Mutating a nanobody against 8-oxo-dGTP diphosphatase

How does a binder cover a surface where oily and charged groups sit side by side? On 8-oxo-dGTP diphosphatase from Gammaproteobacteria, a helix presents Phe among Arg and Glu side chains, next to strands bearing Val, Thr and Ser. Burying the nonpolar groups is favorable, but polar groups that lose their water need new partners. All structures and binding effects described here are computed, and none has been measured.

Target sequence: MRIPVAVGVVFNEHGQVLVAKRLAHQHQGDCWEFPGGKIEPHENEGQALRRELFEEVGIVVTHHEAWMKVDHDYDDKSVCLIVHKITGFSGEPVGCEGQEVKWVLPSALLSLPFPMANHRIVNALQSSLTSD

Starting nanobody sequence: EVQLVESGGGLVQAGGSLRLSCAASGSISSIRFRGWYRQAPGKQRVVVASIDVDDEPLYSNSVKGRFTISRDNAKNTVYLQMNSLKPEDTAVYYCWLILENGGFYWGQGTQVTVSS

Predicted complex (target, then binder):
């Protein structure tokens, strides 16, 4: 069974997306990632997004839409990244656990190290730039 | 226009408790979320707690188990009960609210100082 993980791709008014740098001692530390986390048994996807983004980057999500799913197999577990575009939020993002956060144009994401599971999201964002 | 007024801040010794209140007034339509931020000296403003229309609270990890958010809809007031206070809880605490129409408002803040 795949573990459901909610992932938020947060857009600002300038078309940039929010990324957070994993802490050095974490699995795949010093890589960048999109904020998110495991969906708990009592939550739907929206509840998990609101909770994880509040806890990790300190924003209140007001608008989100389902976008894509990414299945990924680790050595000891399998996950399904349930990715939403977040186009409405309040507050200024900060790394609530001490992690670095920043706004990055989608084209600049290609220069950042991401875990393999996130590469599908990064690549999909490149296609949106050329197709839209 | 919505006005938010915080109260209940002050000086307290470590291990102590404070209860913050935030009264909202003015042209208040349906409230979607409300909560608290804090800003410590030299730090960025960070979330502390929020509560939605169904009274589902969220807490930052640094305050879980010590702080409790609650509300009184009849008074348009949100509370933050702060127990087991630590020096690192020293900050200006701001309440905020988000209306269903998207309006976002926050107050002037109340100082909380926790001495060791």
């Amino acid at each position: 069974m795949r573990i459901p993980v909610a992932v938020g791709v947060v857009f600002n008014e300038h078309g940039q997306v929010l990324v957070a740098k994993r802490l050095a001692h974490q699995h795949q530390g010093d890589c960048w990632e999109f904020p998110g986390g495991k969906i708990e048994p009592h939550e739907n996807e929206g509840q998990a997004l609101r909770r994880e983004l509040f806890e990790e980057v300190g924003i209140v999500v007001t608008h989100h839409e389902a976008w894509m799913k990414v299945d990924h197999d680790y050595d000891d577990k399998s996950v399904c990244l349930i990715v939403h575009k977040i186009t409405g939020f309040s507050g200024e993002p900060v790394g609530c656990e001490g992690q670095e956060v920043k706004w990055v144009l989608p084209s600049a994401l290609l220069s950042l190290p991401f875990p393999m599971a996130n590469h599908r999201i990064v690549n999909a964002l490149q296609s949106s730039l050329t197709s839209d | 226009e919505v006005q938010l007024v915080e109260s209940g801040g002050g000086l307290v010794q470590a291990g102590g408790s404070l209860r913050l209140s935030c009264a909202a007034s003015g042209s208040i339509s349906s409230i979607r979320f409300r909560g608290w931020y804090r800003q410590a000296p030299g730090k960025q403003r960070v979330v502390v707690a929020s509560i939605d229309v169904d009274d589902e609270p969220l807490y930052s990890n640094s305050v879980k188990g010590r702080f409790t958010i609650s509300r009184d809809n009849a008074k348009n007031t949100v509370y933050l009960q702060m127990n087991s206070l630590k020096p690192e809880d020293t900050a200006v605490y701001y309440c905020w609210l988000i209306l269903e129409n998207g309006g976002f408002y926050w107050g002037q803040g109340t100082q909380v100082t926790v001495s060791s």

Residues are numbered sequentially along each chain, without an antibody numbering scheme. At the start, the binder's Val47, Ser50 and Leu58 gather around the target's Phe54, while its Phe33, Trp96 and Ile98 rest against the target's Val60. Each round tests a mutation against the working design, the best so far.

Round 1 tries F104E in CDR3. Put simply, it is predicted to make the binder stick more tightly. The binder's Phe104 lies against the target's Ser90, whereas Glu104 hydrogen-bonds to it. The binder's Trp96 also gains a hydrogen bond to Ser90, although Ile98 loses its packing. A polar partner seems to suit this serine, and F104E joins the working design.

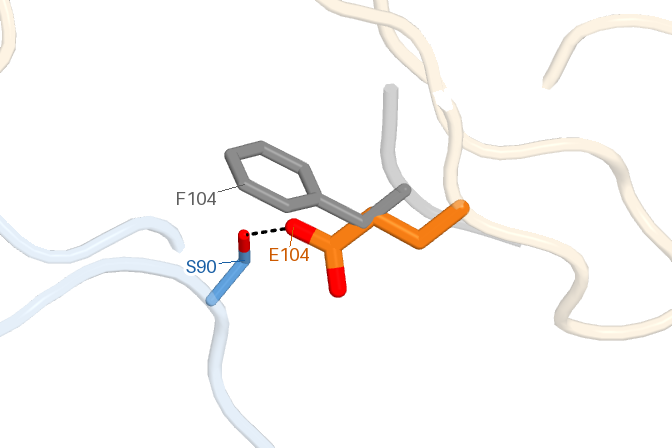
F104E beside the target's Ser90, with the old side chain gray, the new one orange and target residues blue. The close-ups each come from a single predicted structure, whose polar contacts are dashed; the discussion ignores those that don't recur across predictions.

Round 2 tests L58V in CDR2, and the prediction is a regression from the working design. Like leucine, the binder's Val58 touches the target's Arg51 and Phe54. With the same partners, the shorter side chain may simply fill the space less well.

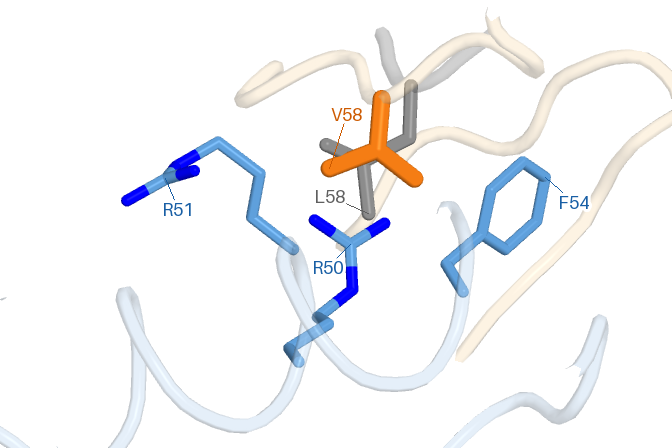
L58V with the target's Arg50, Arg51 and Phe54.

Round 3 places L58Y at the same position. The modeled complex suggests much looser binding. No reliable binding arrangement emerges, so the new contacts are unknown. The space by the target's Arg51 and Phe54 may fit leucine but not a rigid ring, and Leu58 stays.

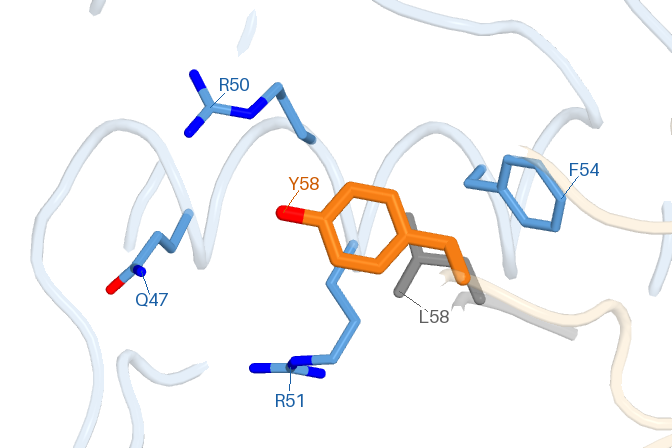
L58Y with the target's Gln47, Arg50, Arg51 and Phe54.

Round 4 moves to CDR1 with F33L, which likely makes a far looser binder. The binder's Phe33 rests on the target's Arg50 and Val60, but the leucine variant cannot be placed with confidence. Being nonpolar is apparently not enough here.

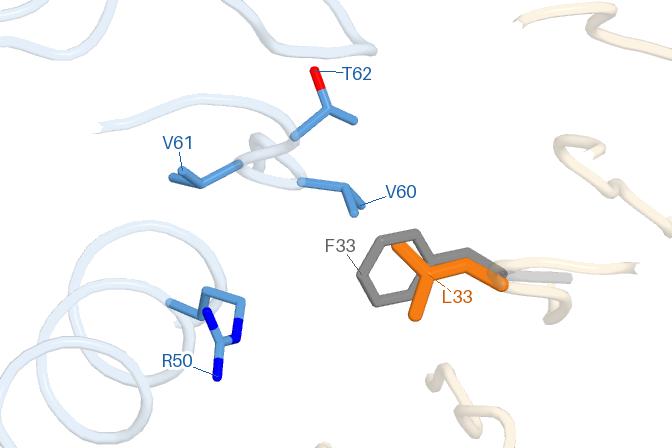
F33L with the target's Arg50, Val60, Val61 and Thr62.

In round 5, our model estimates that F33M diminishes binding. The binder's Met33 keeps the target's Val60 but gives up Arg50, which the binder's Leu58 now touches. The binder's Ser50 also leaves the target's Phe54. Flexible methionine may be a poorer fit than the ring, and Phe33 is retained.

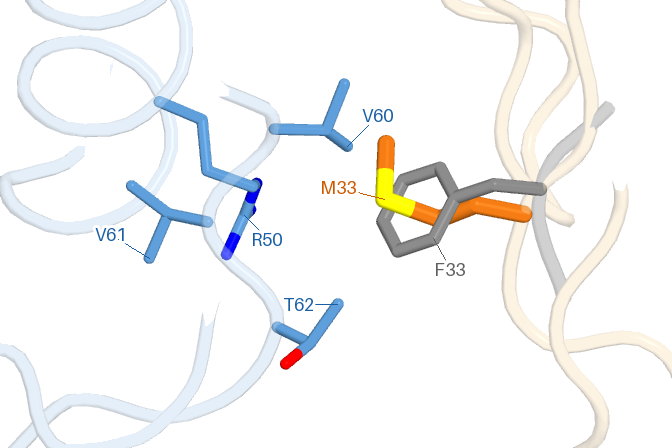
F33M with the target's Arg50, Val60, Val61 and Thr62.

Round 6 tries Y59L in CDR2, and the binder is expected to stick about as before. Its Tyr59 only grazes the target's Phe54 and Glu55, and leucine grazes Phe54 alone, so little is at stake. The binder's Arg32 comes near the like-charged target Arg50, with no evident net cost. Tyr59 stays.

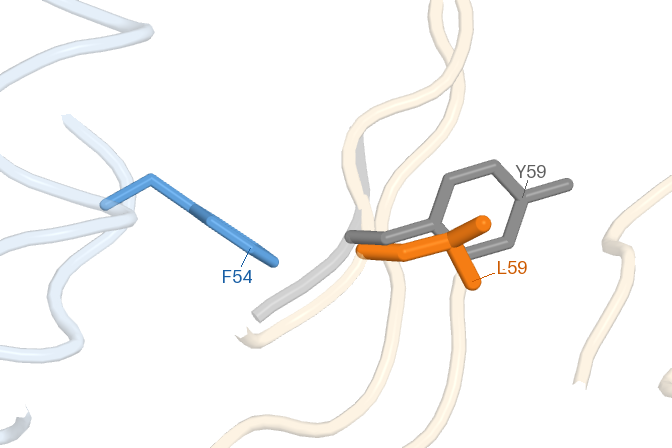
Y59L beside the target's Phe54.

For round 7, W96Y in CDR3, the prediction is essentially no change. The binder's Tyr96 still lies against the target's Val60 but lacks tryptophan's hydrogen bond to the target's Ser90. This suggests that aromatic packing matters more than that bond. The working design keeps Trp96.

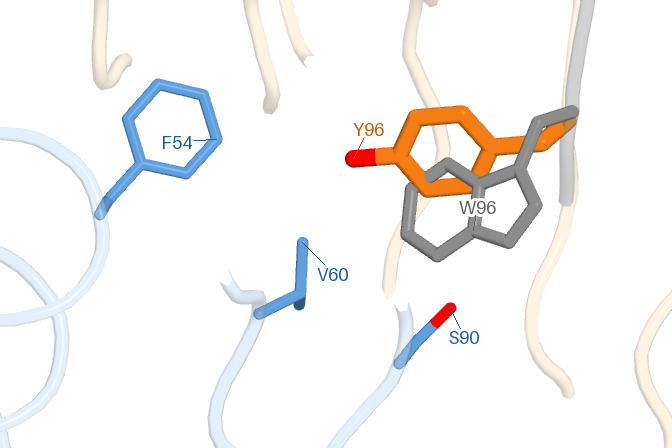
W96Y with the target's Phe54, Val60 and Ser90.

Round 8 tests Y59W, and the modeled complex suggests that it greatly loosens binding. The binder's Trp59 skims the target's Phe54 and Glu55 just as tyrosine does, so the contacts do not explain the loss. The mutation is dropped.

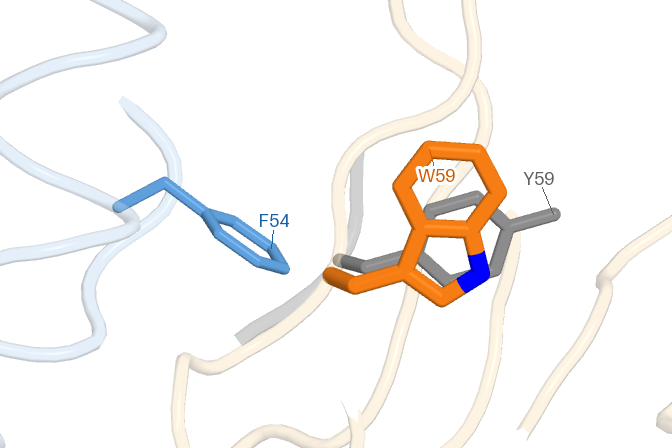
Y59W beside the target's Phe54.

Round 9 introduces F33V, which likely makes a tighter binder. The binder's Val33 holds the target's Val60 and releases Arg50, which the binder's Leu58 picks up. The binder's Arg32 also gains a hydrogen bond to the target's His63. Methionine shifts the Arg50 contact similarly yet fares worse, as does leucine, so valine's compact shape, branched close to the backbone, may be what counts. The working design becomes F104E+F33V.

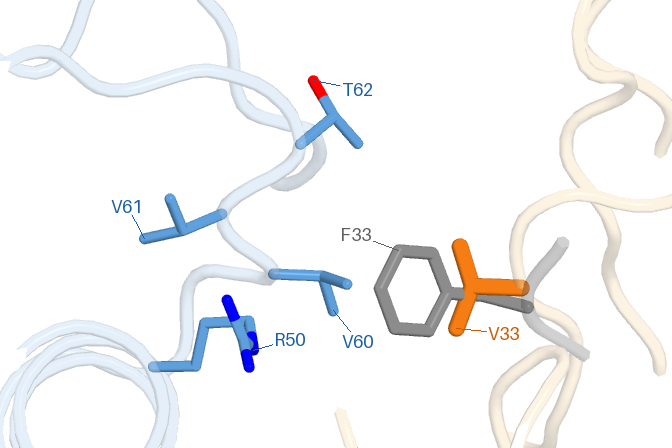
F33V with the target's Arg50, Val60, Val61 and Thr62.

In round 10, our model estimates that E104W sharply diminishes binding. The binder's Glu104 hydrogen-bonds to the target's Ser90, while the tryptophan variant yields no trustworthy complex. Trading a carboxylate for a bulky ring plausibly removes a good partner and crowds the site.

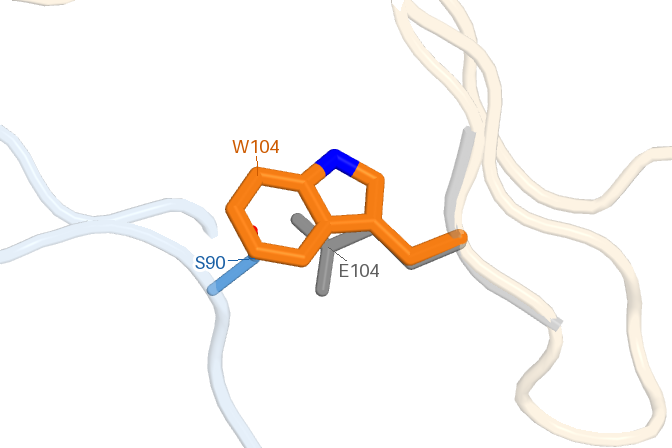
E104W beside the target's Ser90, with the variant laid onto the earlier design's pose.

Round 11 tries E104S, which is predicted to make the binder stick far less tightly. The binder's Ser104 hardly reaches the target's Ser90, and the hydrogen bonds from binder Trp96 to Ser90 and from binder Arg32 to target His63 disappear. Polarity alone seems insufficient without glutamate's reach or charge. Glu104 stays.

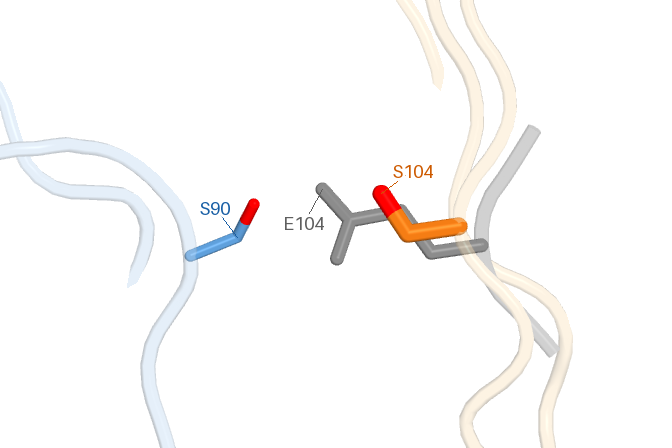
E104S beside the target's Ser90.

Round 12 repeats Y59W, now with Val33 in the binder, and the prediction is a regression. The binder's Trp59 again only brushes the target's Phe54 and Glu55, and its Arg32 loses the bond to the target's His63. Since leucine is tolerated here, tryptophan's bulk may disturb the binder's own structure.

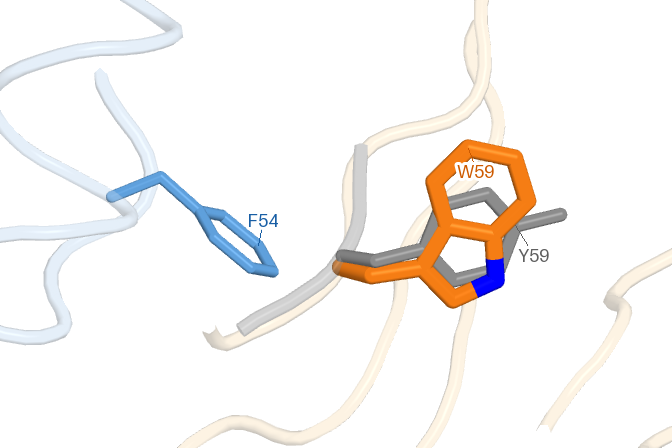
Y59W in the Val33 design, beside the target's Phe54.

Round 13 tests W96V, and the modeled complex suggests looser binding. The binder's Trp96 covers the target's Val60 and Ser90 and hydrogen-bonds to the latter, while valine makes only faint contact with Ser90. The binder's Ile98 takes up Val60 and its Tyr37 bonds to the Ser90 backbone, but its Arg32 loses the target's His63. Together with the tolerated tyrosine, this points to a need for a large ring, and Trp96 remains.

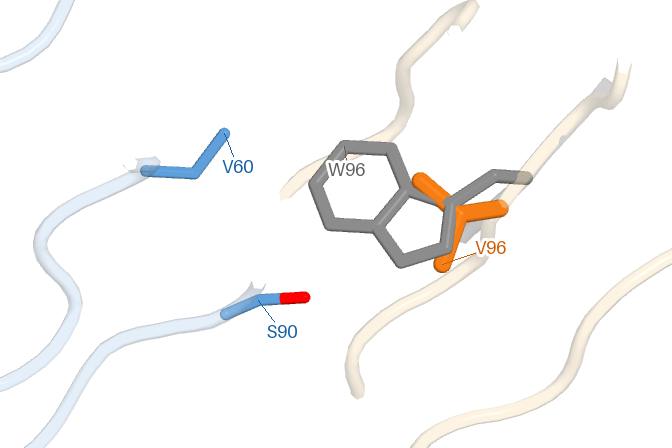
W96V with the target's Val60 and Ser90.

Round 14 makes V33S, which likely gives a much looser binder. Where the binder's Val33 sits against the target's Val60, serine scarcely touches it, and the bond from binder Arg32 to target His63 is lost. A small hydroxyl group is probably a poor cover for this oily spot, so Val33 is kept.

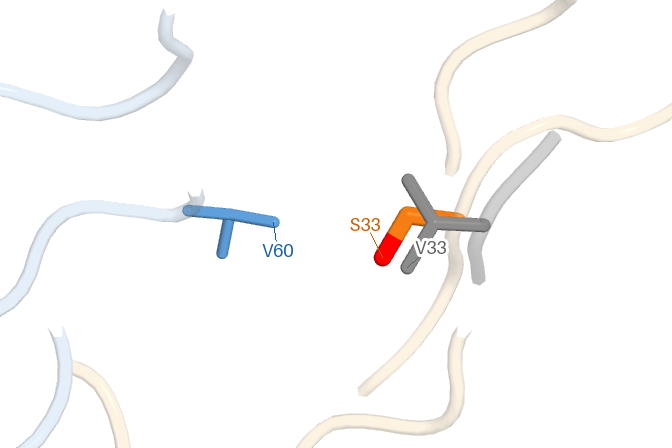
V33S beside the target's Val60.

In round 15, our model estimates that P57T in CDR2 boosts binding. Neither proline nor threonine at this binder position has a lasting contact with the target. However, the neighboring Glu56 gains a salt bridge to the target's Arg50, while the binder's Arg32 lets go of the target's His63. Removing proline's backbone constraint may let the loop bring the charges together. The working design becomes F104E+F33V+P57T.

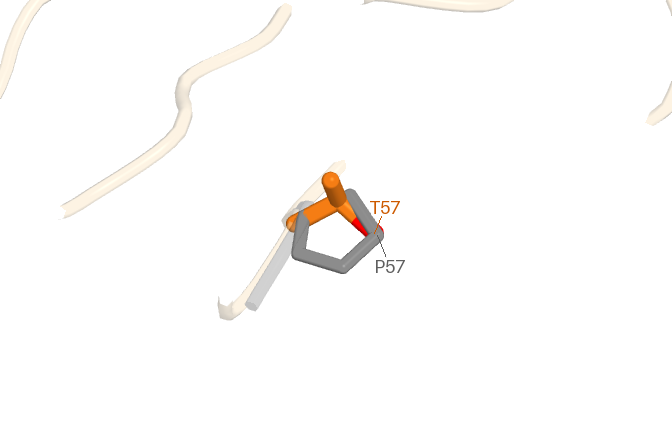
P57T, with no target residue close enough to be drawn.

Round 16 tries E56Y in CDR2, and the binder is predicted to stick far less tightly. Its Tyr56 gives up the salt bridge to the target's Arg50, instead hydrogen-bonding to the target's Glu43 and Arg51 and lying against Glu43 and Gln47. The binder's Asp52 takes over Arg50, and its Ile98 meets the target's Thr62. Yet binder Val33, Gln44 and Trp96 lose, respectively, packing with target Val60, packing with Val94 and the bond to Ser90. The new contacts seem to come at the expense of the wider fit, and Glu56 stays.

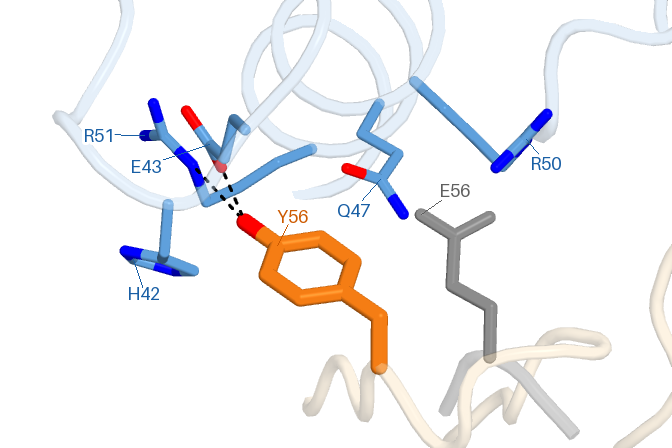
E56Y with the target's His42, Glu43, Gln47, Arg50 and Arg51.

For round 17, R32Q in CDR1, the prediction is no real change. The binder's Gln32, like arginine, rests on the target's Thr62 and hydrogen-bonds to its backbone, so the positive charge appears dispensable. The working design keeps Arg32.

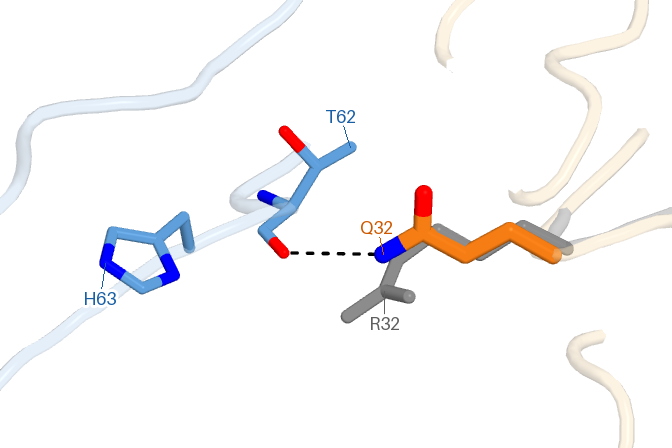
R32Q with the target's Thr62 and His63.

The best design overall carries F104E+F33V+P57T. It is predicted to bind far better than the starting nanobody, and its interface is modeled with confidence.

Final sequence: EVQLVESGGGLVQAGGSLRLSCAASGSISSIRVRGWYRQAPGKQRVVVASIDVDDETLYSNSVKGRFTISRDNAKNTVYLQMNSLKPEDTAVYYCWLILENGGEYWGQGTQVTVSS

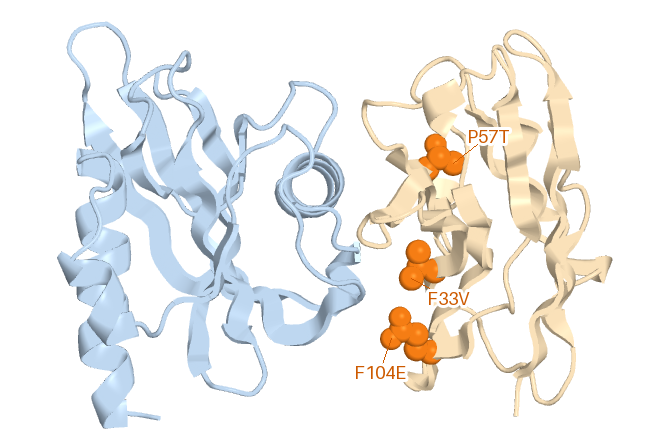
The whole final complex, with the target pale blue, the binder pale orange and side chains that differ from the start as orange spheres.

The predictions favor a binder that meets the target's nonpolar patches with closely fitted shapes: Leu58 against Phe54 and the arginines beside it, and compact Val33 with an aromatic residue at 96 against Val60. For the polar groups, they favor the binder's Glu104 at the target's Ser90 and its Glu56 at the target's Arg50, with threonine rather than proline at binder position 57. Either arginine or glutamine at binder position 32 serves the target's Thr62. In the framework, untested by mutation, the binder's Tyr37, Gln44 and Val47 meet the target's Gly91, Val94 and Phe54, respectively, and its Lys64 pairs with the target's Glu55.

The predictions argue against bulky replacements in the binder, namely tyrosine at 56 or 58 and tryptophan at 59 or 104. They also disfavor side chains that appear too short, such as valine at 58 or 96 and serine at 33 or 104, as well as leucine or methionine at 33, where shape seems to matter as much as hydrophobicity.